Q: The target is a chloramphenicol acetyltransferase from Bacillota, possibly one domain of it, with this sequence: MIGNDVWIGYEAVILAGVTIGDGAIIGTRALVTRDVAPYTIVGGVPARELRLRFPEETIAELLTLKWWDWPIELIQSNIAALQSGDIRRLKAACPHQTHI
The starting binder is an 88-residue miniprotein: SGSSVRLVEDPETGKYYLRVEVDGKTHELHPNNPKGKKRPESIEEMIIEALIQSFLVEAVLPDDPEMARDAKAVTEALREELRALKAQ

Structure prediction before any mutation:
Amino acid sequence: MIGNDVWIGYEAVILAGVTIGDGAIIGTRALVTRDVAPYTIVGGVPARELRLRFPEETIAELLTLKWWDWPIELIQSNIAALQSGDIRRLKAACPHQTHI
Amino acid sequence: SGSSVRLVEDPETGKYYLRVEVDGKTHELHPNNPKGKKRPESIEEMIIEALIQSFLVEAVLPDDPEMARDAKAVTEALREELRALKAQ
Repeated sequence: MIGNDVWIGYEAVILAGVTIGDGAIIGTRALVTRDVAPYTIVGGVPARELRLRFPEETIAELLTLKWWDWPIELIQSNIAALQSGDIRRLKAACPHQTHI
Repeated sequence: SGSSVRLVEDPETGKYYLRVEVDGKTHELHPNNPKGKKRPESIEEMIIEALIQSFLVEAVLPDDPEMARDAKAVTEALREELRALKAQ
């Protein structure tokens, strides 16, 4: 299963039954033999964790916010915060605090 | 040949993603597709979400110059496709 906000690099191979978590990045020509955790960058043959996109605490907050469910205009307005993992700004923008 | 952006349905899940071909390379972008949505409302919306994804990837790319270059090329291909769709 492939989650939301997943990038699969050129010629990467993902074995059957592997789950790719939301926000994962699969490196070019990586051979993915095991599940990839959310917001994890993997690469190589066999694929290994290269690094997390954000600190573990930030990843947990992003998964709770589920920003991928936001209206597209709100996502576009908050790209810089999403790129940097600015949780304070993202929490302030969260639709649950704005009635529409 | 140039670039292309195509909407593809994953036959296993029924979810849609974009296949971007640029510089002889094929990339698969699974942009924001909230759980439960199997068909986007428009390809334009999917491309906008994919552009957001490509910007996020550019910001956090590992020490992998090939991936960084590919992300920029994909971003440009998506921009061209969006521009073409808005022009008709």
How does it sit?

A: Its third strand, residues 25 to 30, runs beside the target strand holding Asp5, Val6, Trp7 and Ile8, and binder His30 and Glu28 pair with it backbone to backbone. The next loop places binder Asn32 on target Trp67 and Trp68. Helix 1 lays Ile48, Ile52 and Leu56 along target helices, from Ile72 to Gln83, while helix 2 sets Met67, Ala71 and Val74 near target Trp7. All structures and binding effects here are model estimates; no experiment has tested them.

Q: The first step makes three mutations: isoleucine 52 to leucine and valine 57 to arginine in helix 1, and methionine 67 to phenylalanine in helix 2. What happens?

A: The trio is computed to be unfavorable, so the template stays as it was. In the template, Ile52 rests on target Ile75 and Ile79, while Val57 and Met67 both meet Trp7 and Ile25. The variant has no reliable modeled pose, so contacts can't explain the result. Arginine's charge may suit those largely nonpolar neighbors poorly, but the three mutations aren't separated.

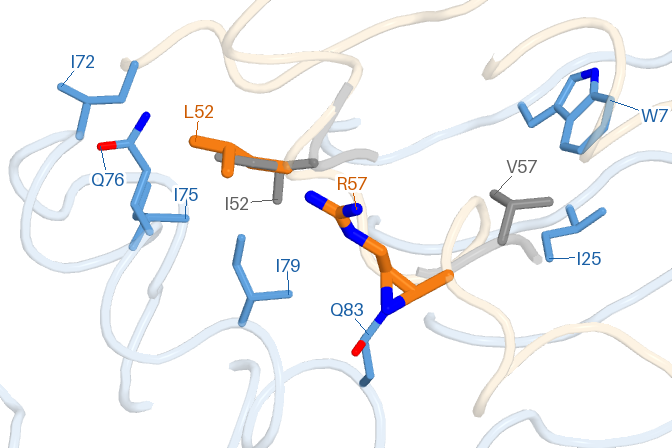
Isoleucine 52 to leucine and valine 57 to arginine, near target Trp7, Ile25, Ile75 and Ile79 (old side chains gray, new ones orange, target residues blue). Dashes in these pictures mark polar contacts in a single prediction; the text counts only contacts that most of the models share.

Q: Next, all in helix 1: isoleucine 48 to phenylalanine, glutamine 53 to lysine and serine 54 to leucine. Does that help?

A: It is less likely to bind, by the model, and the template is unchanged. Ile48 had covered target Ile72 and Gln76, and the Gln53 side chain had hydrogen-bonded to the backbone of Val6 while resting on Asp5. Ser54 had little contact. Again the model settles on no trustworthy pose, so the cause stays open.

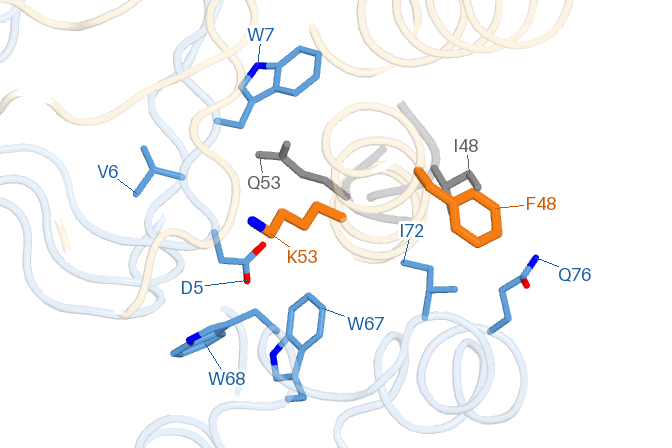
Glutamine 53 to lysine and isoleucine 48 to phenylalanine, near target Asp5, Val6, Ile72 and Gln76.

Q: In strand 3, histidine 27 lies against target Tyr10. What does histidine 27 to isoleucine do?

A: It is computed to be neutral, and the template keeps histidine. Ile27 still touches Tyr10 and adds Trp7. The extra nonpolar contact perhaps only offsets the loss of a polar, aromatic side chain.

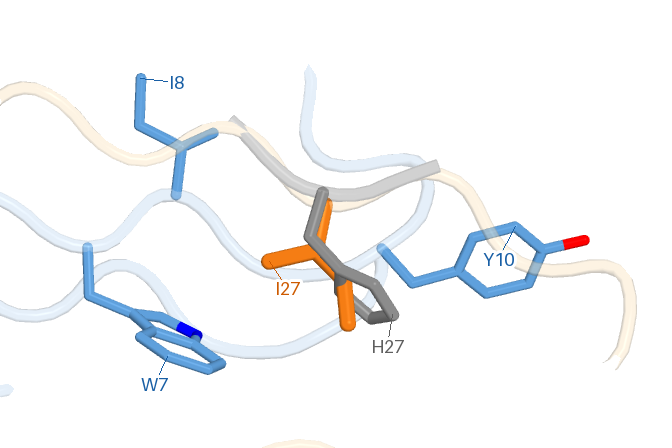
Histidine 27 to isoleucine, beside target Trp7, Ile8 and Tyr10.

Q: And histidine 27 to asparagine, at the same place?

A: This one is computed to be favorable, and Asn27 enters the template. Its side chain hydrogen-bonds to the backbone of target Tyr10 and rests on Trp7. Since this is the only mutation, the gain belongs to it; a small polar side chain able to hydrogen-bond seems to suit this spot. Elsewhere, binder Asp63 now forms a salt bridge with target Arg51.

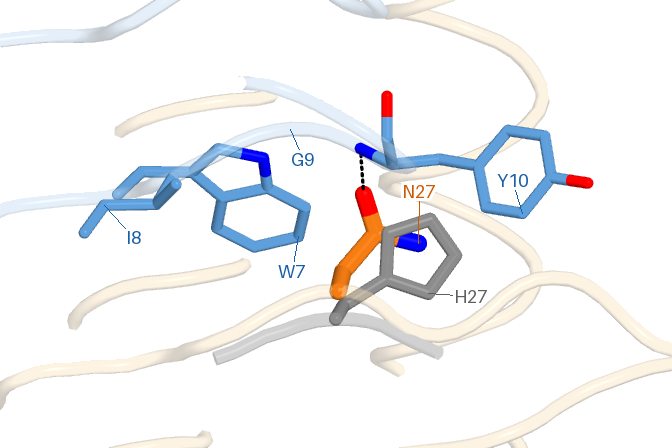
Histidine 27 to asparagine, beside target Trp7, Gly9 and Tyr10.

Q: Now asparagine 27 to leucine, together with proline 31 to arginine in the loop after the strand?

A: The pair is less likely to bind, by the model, so Asn27 and Pro31 remain. Leu27 reaches Trp7 and Gly9 but cannot make the side-chain hydrogen bond to Tyr10's backbone, a plausible part of the loss. Arg31 makes only slight contact, as the proline did, and the Asp63 salt bridge disappears. The two mutations can't be told apart.

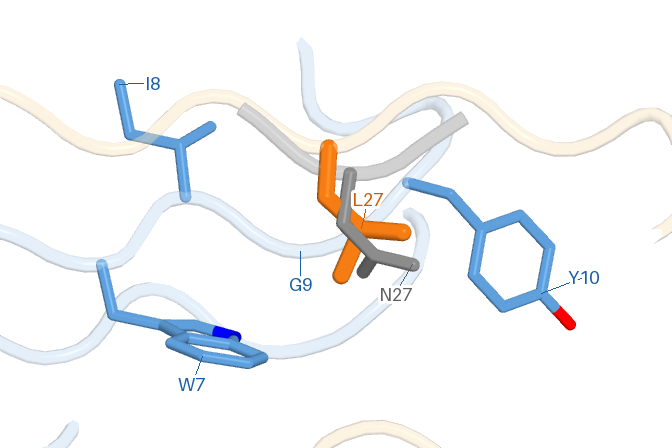
Asparagine 27 to leucine, beside target Trp7, Gly9 and Tyr10.

Q: The next step pairs lysine 25 to arginine, at the start of strand 3, with valine 60 to serine, near the end of helix 1. How does it fare?

A: Together they are computed to be favorable, and both join the template. Arg25 still lies on target Tyr10, though it comes near the like-charged Arg29. Ser60 keeps its backbone hydrogen bond to Arg51 and adds one to Arg53, a polar partner that valine's side chain could not offer. Which mutation matters more is unresolved.

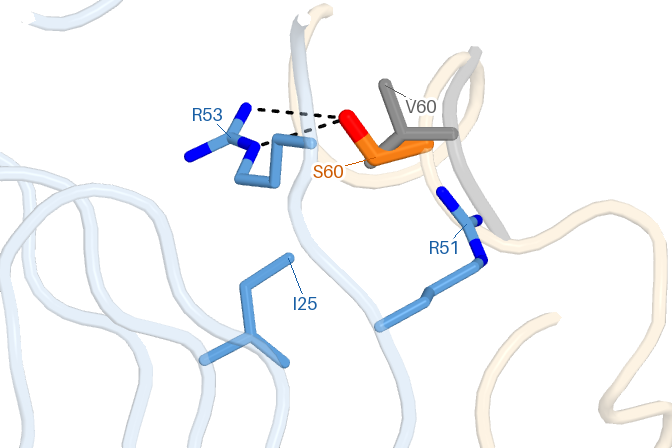
Valine 60 to serine, near target Ile25, Arg51 and Arg53.

Q: Three more: lysine 15 to arginine in strand 2, with phenylalanine 55 to tyrosine and valine 57 to threonine in helix 1?

A: By the model, the combination is more likely to bind, and the template takes all three. Lys15 had only grazed target Ile2; the Arg15 side chain hydrogen-bonds to that residue's backbone. Tyr55 rests on Ile79 and has a backbone hydrogen bond to Gln83. Thr57 keeps Trp7 but gives up Ile25. The new polar contact of Arg15 may contribute, though credit can't be divided.

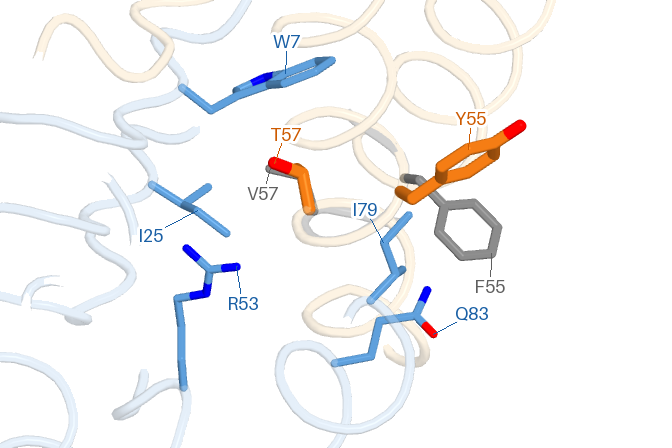
Valine 57 to threonine and phenylalanine 55 to tyrosine, near target Trp7, Ile25, Ile79 and Gln83.

Q: What about arginine 15 to serine, along with leucine 56 to methionine in helix 1?

A: That is computed to be unfavorable, and the template stands. Ser15 has no lasting contact with the target, probably because it is too short to replace arginine. Met56 still covers Trp67 and Leu82 but leaves Gln83. Either change could be responsible.

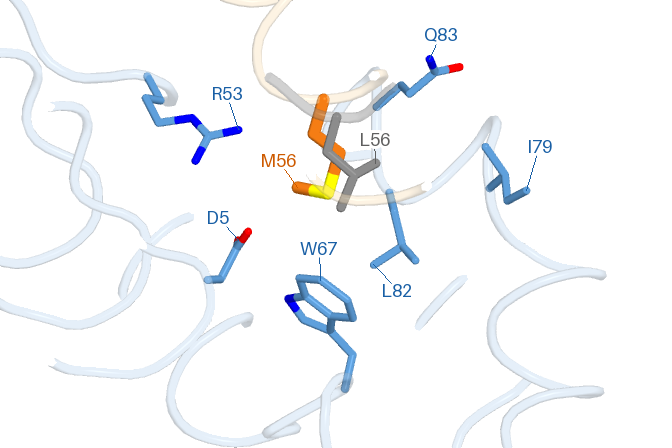
Leucine 56 to methionine, near target Arg53, Trp67, Leu82 and Gln83.

Q: Then arginine 15 to lysine, histidine 30 to glycine in strand 3, and alanine 71 to leucine in helix 2?

A: Much less likely to bind, by the model; none is kept. His30 had covered target Ile2, Val6 and Ile8, and glycine, having no side chain, retains only backbone pairing with Val6. Lys15 loses the hydrogen bond to Ile2, while Leu71 still meets Trp7. Nearby, Asn33 loses its backbone hydrogen bond to Asn4. The bare glycine is a reasonable suspect, not an isolated one.

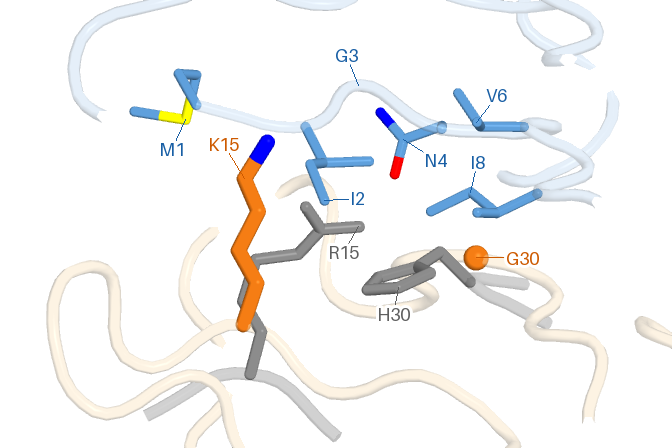
Histidine 30 to glycine and arginine 15 to lysine, near target Ile2, Asn4, Val6 and Ile8.

Q: Isoleucine 52 now touches target Ile72, Ile75, Gln76 and Ile79. What if isoleucine 52 to alanine is made alone?

A: No clear change is computed, and the template keeps isoleucine. Ala52 is too small to cover those four residues and touches Trp67 instead. Neighbors partly rearrange: binder Glu45 gains Ile72 and Leu56 gains Phe54. Such shifts might compensate, which would explain the tolerance.

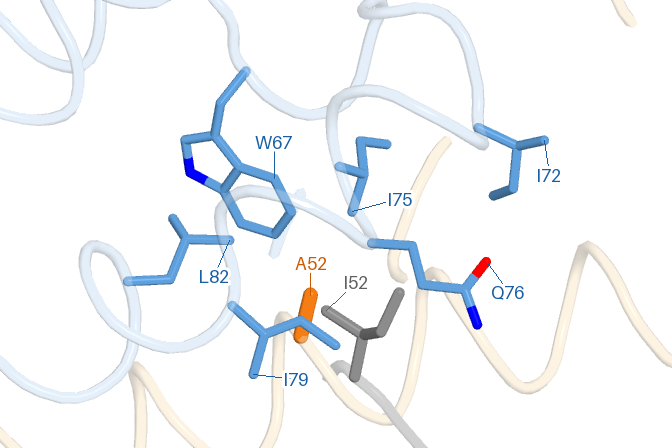
Isoleucine 52 to alanine, near target Trp67, Ile72, Ile75 and Ile79.

Q: Does arginine 15 to lysine work when paired with glutamate 66 to histidine in helix 2?

A: The pair is computed to be unfavorable, leaving the template alone. Lys15 only brushes Ile2, without arginine's hydrogen bond, and His66 loses Glu66's contact with target Thr28. Both keep or lose something different, so the blame is shared: lysine has the same charge as arginine, yet fewer groups for hydrogen bonding.

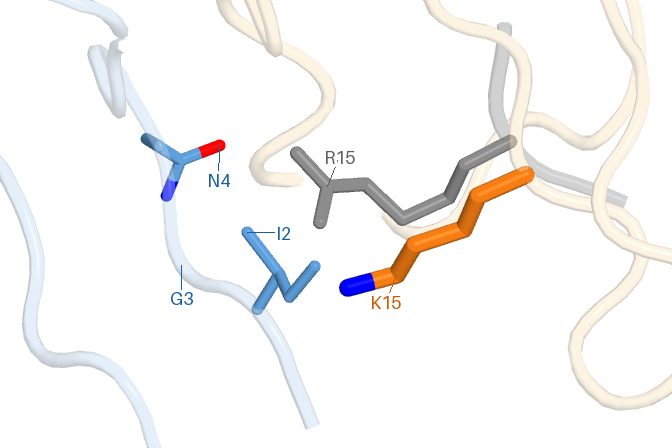
Arginine 15 to lysine, near target Ile2, Gly3 and Asn4.

Q: Arginine 25 rests on target Tyr10. What does arginine 25 to threonine do by itself?

A: It is less likely to bind, by the model, so arginine stays. Thr25 still touches Tyr10, and no other listed contact changes. The loss of positive charge and length may matter, but the contacts alone don't show why.

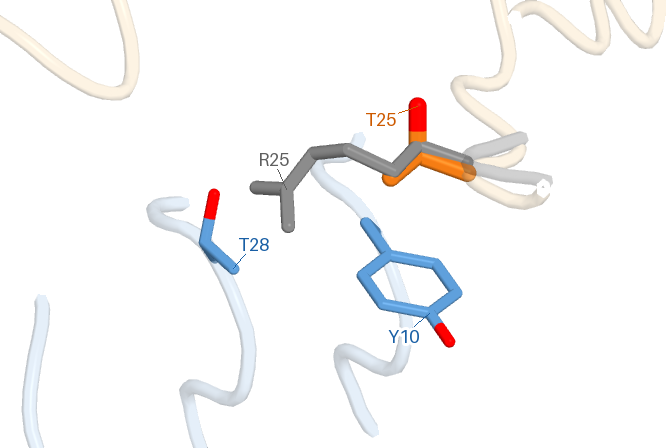
Arginine 25 to threonine, near target Tyr10 and Thr28.

Q: Next, arginine 15 to glutamate, plus aspartate 70 to tyrosine in helix 2?

A: This is computed to be strongly unfavorable, and the template is untouched. Glu15 reverses the charge and has no lasting target contact. Tyr70 also has none, where Asp70 had lightly touched Trp7, Tyr10 and Thr28. Losing Arg15's hydrogen bond could contribute, but the mutations come together.

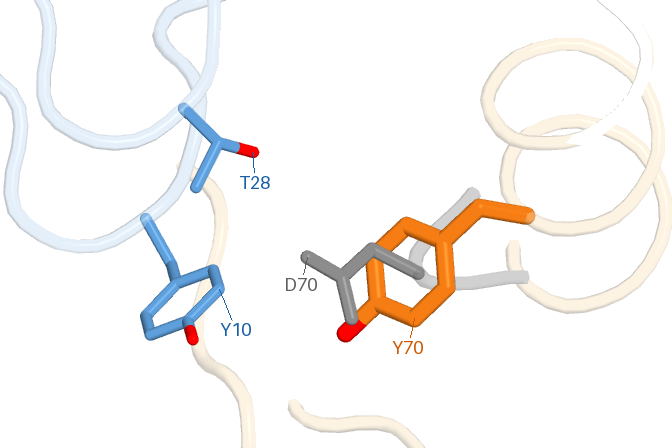
Aspartate 70 to tyrosine, near target Tyr10 and Thr28.

Q: In helix 1, glutamate 49 to leucine and leucine 56 to phenylalanine: better or worse?

A: Neither; the pair is computed to be neutral, and the template is retained. Leu49 settles on target Ile72, which Glu49 had only grazed. Phe56 touches more of the target, including Trp67, Leu82, Phe54 and Tyr39, and keeps its backbone hydrogen bond to Arg53. The wider nonpolar contact evidently brings no computed gain, and the contacts don't say why.

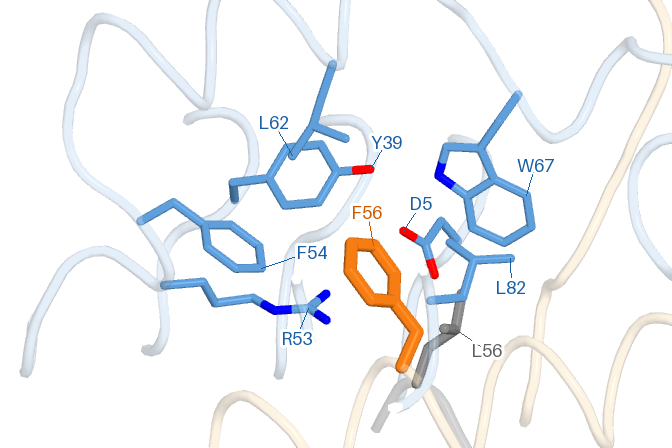
Leucine 56 to phenylalanine, near target Tyr39, Arg53, Phe54, Trp67 and Leu82.

Q: What follows from glycine 24 to glutamate in the loop before strand 3, glutamine 53 to asparagine in helix 1, and aspartate 70 to threonine in helix 2?

A: The model finds this much less likely to bind, so nothing carries forward. Gln53 had touched Asp5 and hydrogen-bonded to Val6's backbone; Gly24 and Asp70 had only light contacts. Asparagine is shorter than glutamine and may not reach as well, but without a dependable pose that is a guess.

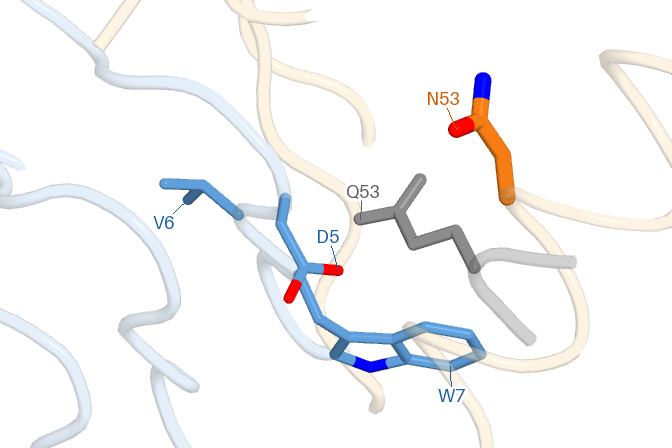
Glutamine 53 to asparagine, with the variant laid onto the earlier design's pose, near target Asp5, Val6 and Trp7.

Q: Back in strand 3, what about arginine 25 to methionine, alone?

A: It is computed to be strongly unfavorable, and Arg25 remains in the template. Met25 still lies on Tyr10, so that contact is not enough. Methionine is long but uncharged, which suggests that the positive charge matters here. Binder Glu66 also loses its contact with Thr28.

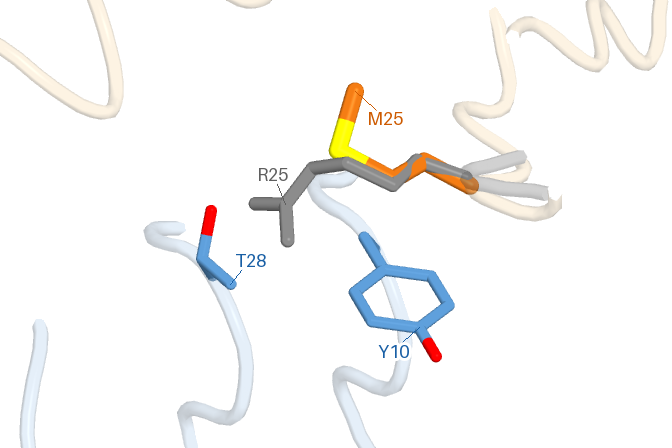
Arginine 25 to methionine, near target Tyr10 and Thr28.

Q: Then arginine 25 to lysine, leucine 29 to phenylalanine in strand 3, and isoleucine 48 to lysine in helix 1?

A: The set is much less likely to bind, by the model, and is dropped. All three new side chains keep their main partners: Lys25 on Tyr10, Phe29 on Trp7, Lys48 on Ile72. Other contacts go, including Gln53's hydrogen bond to Val6. Lys48 puts a charge against a nonpolar residue, a possible cost, but no single culprit can be named.

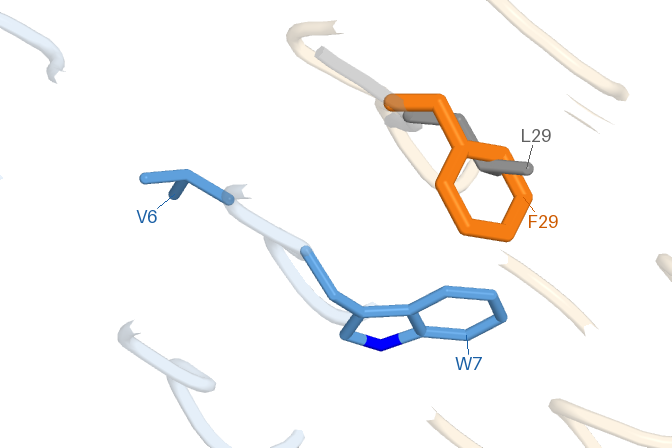
Leucine 29 to phenylalanine, near target Val6 and Trp7.

Q: How about leucine 56 to proline, in helix 1, with aspartate 63 to glycine in the loop after it?

A: Together they are computed to be unfavorable, and the template holds. Pro56 loses the backbone hydrogen bond to Arg53 and the contacts with Trp67, Leu82 and Gln83. Proline commonly disrupts helices, which may be why. Gly63 loses only a faint touch on Arg51, yet its share is unknown.

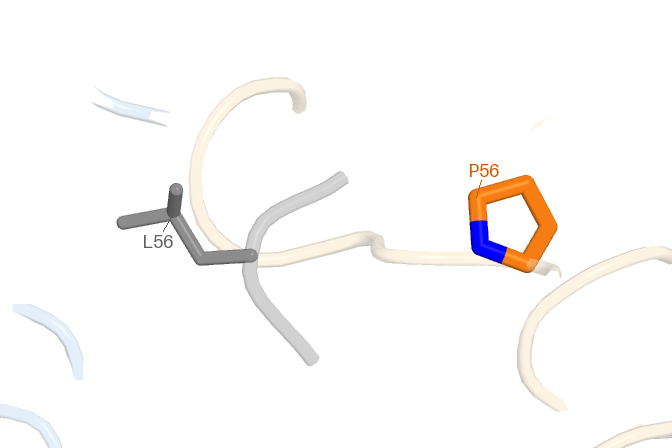
Leucine 56 to proline, with the old binder laid onto the new pose and no target residue close enough to be drawn.

Q: Now proline 34 to alanine, in the loop after strand 3, and glutamine 53 to histidine, in helix 1?

A: The pair is computed to be favorable, and both enter the template. Ala34 gains a backbone hydrogen bond to target Asn4, which proline, lacking a backbone N-H, is less equipped to make. The His53 side chain keeps its hydrogen bond to Val6's backbone, adds one to Asp5, and also rests on Trp7 and Trp67. Some helix contacts are lost, including Tyr55's backbone hydrogen bond to Gln83. The two contributions aren't separated.

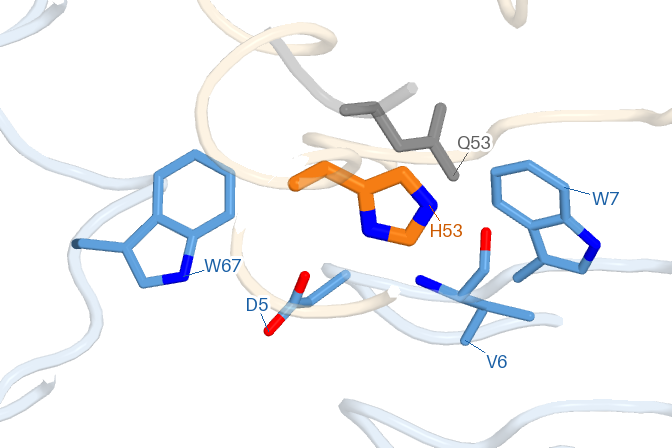
Glutamine 53 to histidine, near target Asp5, Val6, Trp7 and Trp67.

Q: Which design comes out best overall?

A: The template after that step. It carries Arg15, Arg25, Asn27, Ala34, His53, Tyr55, Thr57 and Ser60, and is computed to be far more favorable than the start, with a confident modeled interface. Its sequence: SGSSVRLVEDPETGRYYLRVEVDGRTNELHPNNAKGKKRPESIEEMIIEALIHSYLTEASLPDDPEMARDAKAVTEALREELRALKAQ

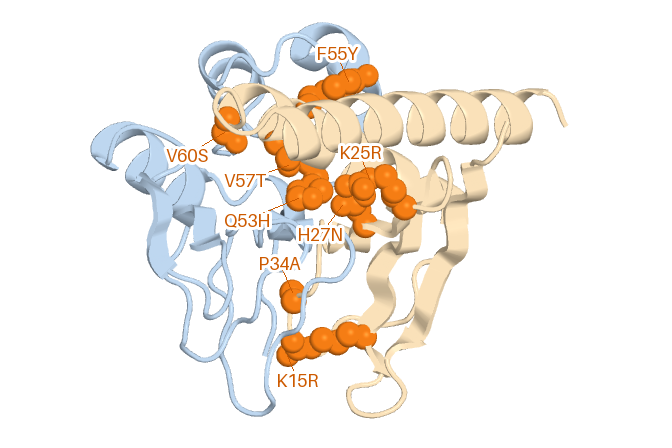
The whole final complex, target pale blue and binder pale orange, with side chains that differ from the start as orange spheres.

Q: So what does this target want from a binder?

A: The predictions favor a strand that pairs with the target's Asp5 to Ile8 edge, with side chains chosen position by position. The clearest lessons come from single mutations. At 27, asparagine beats histidine, with a hydrogen bond to Tyr10's backbone; isoleucine merely matches histidine. At 25, arginine beats threonine and, by more, methionine, so touching Tyr10 isn't sufficient and positive charge probably helps.

Other lessons are tentative, because mutations came together. Arginine at 15 looks worth keeping: serine, lysine and glutamate all appear in losing sets, although its contact shifts from Ile2 to Met1 in the final model. Histidine at 53, facing Asp5 and Trp67, and serine at 60, facing Arg53, each belong to winning pairs. At 30, a side chain covering Ile2, Val6 and Ile8 seems preferable to glycine.

Along helix 1, nonpolar residues at 48, 52 and 56 meet Ile72, Ile75, Ile79 and Trp67. More bulk isn't automatically better: alanine at 52 is tolerated, and phenylalanine at 56 brings no gain in its pair. It seems wise to avoid proline at 56 and charge at 48, though neither was tested alone.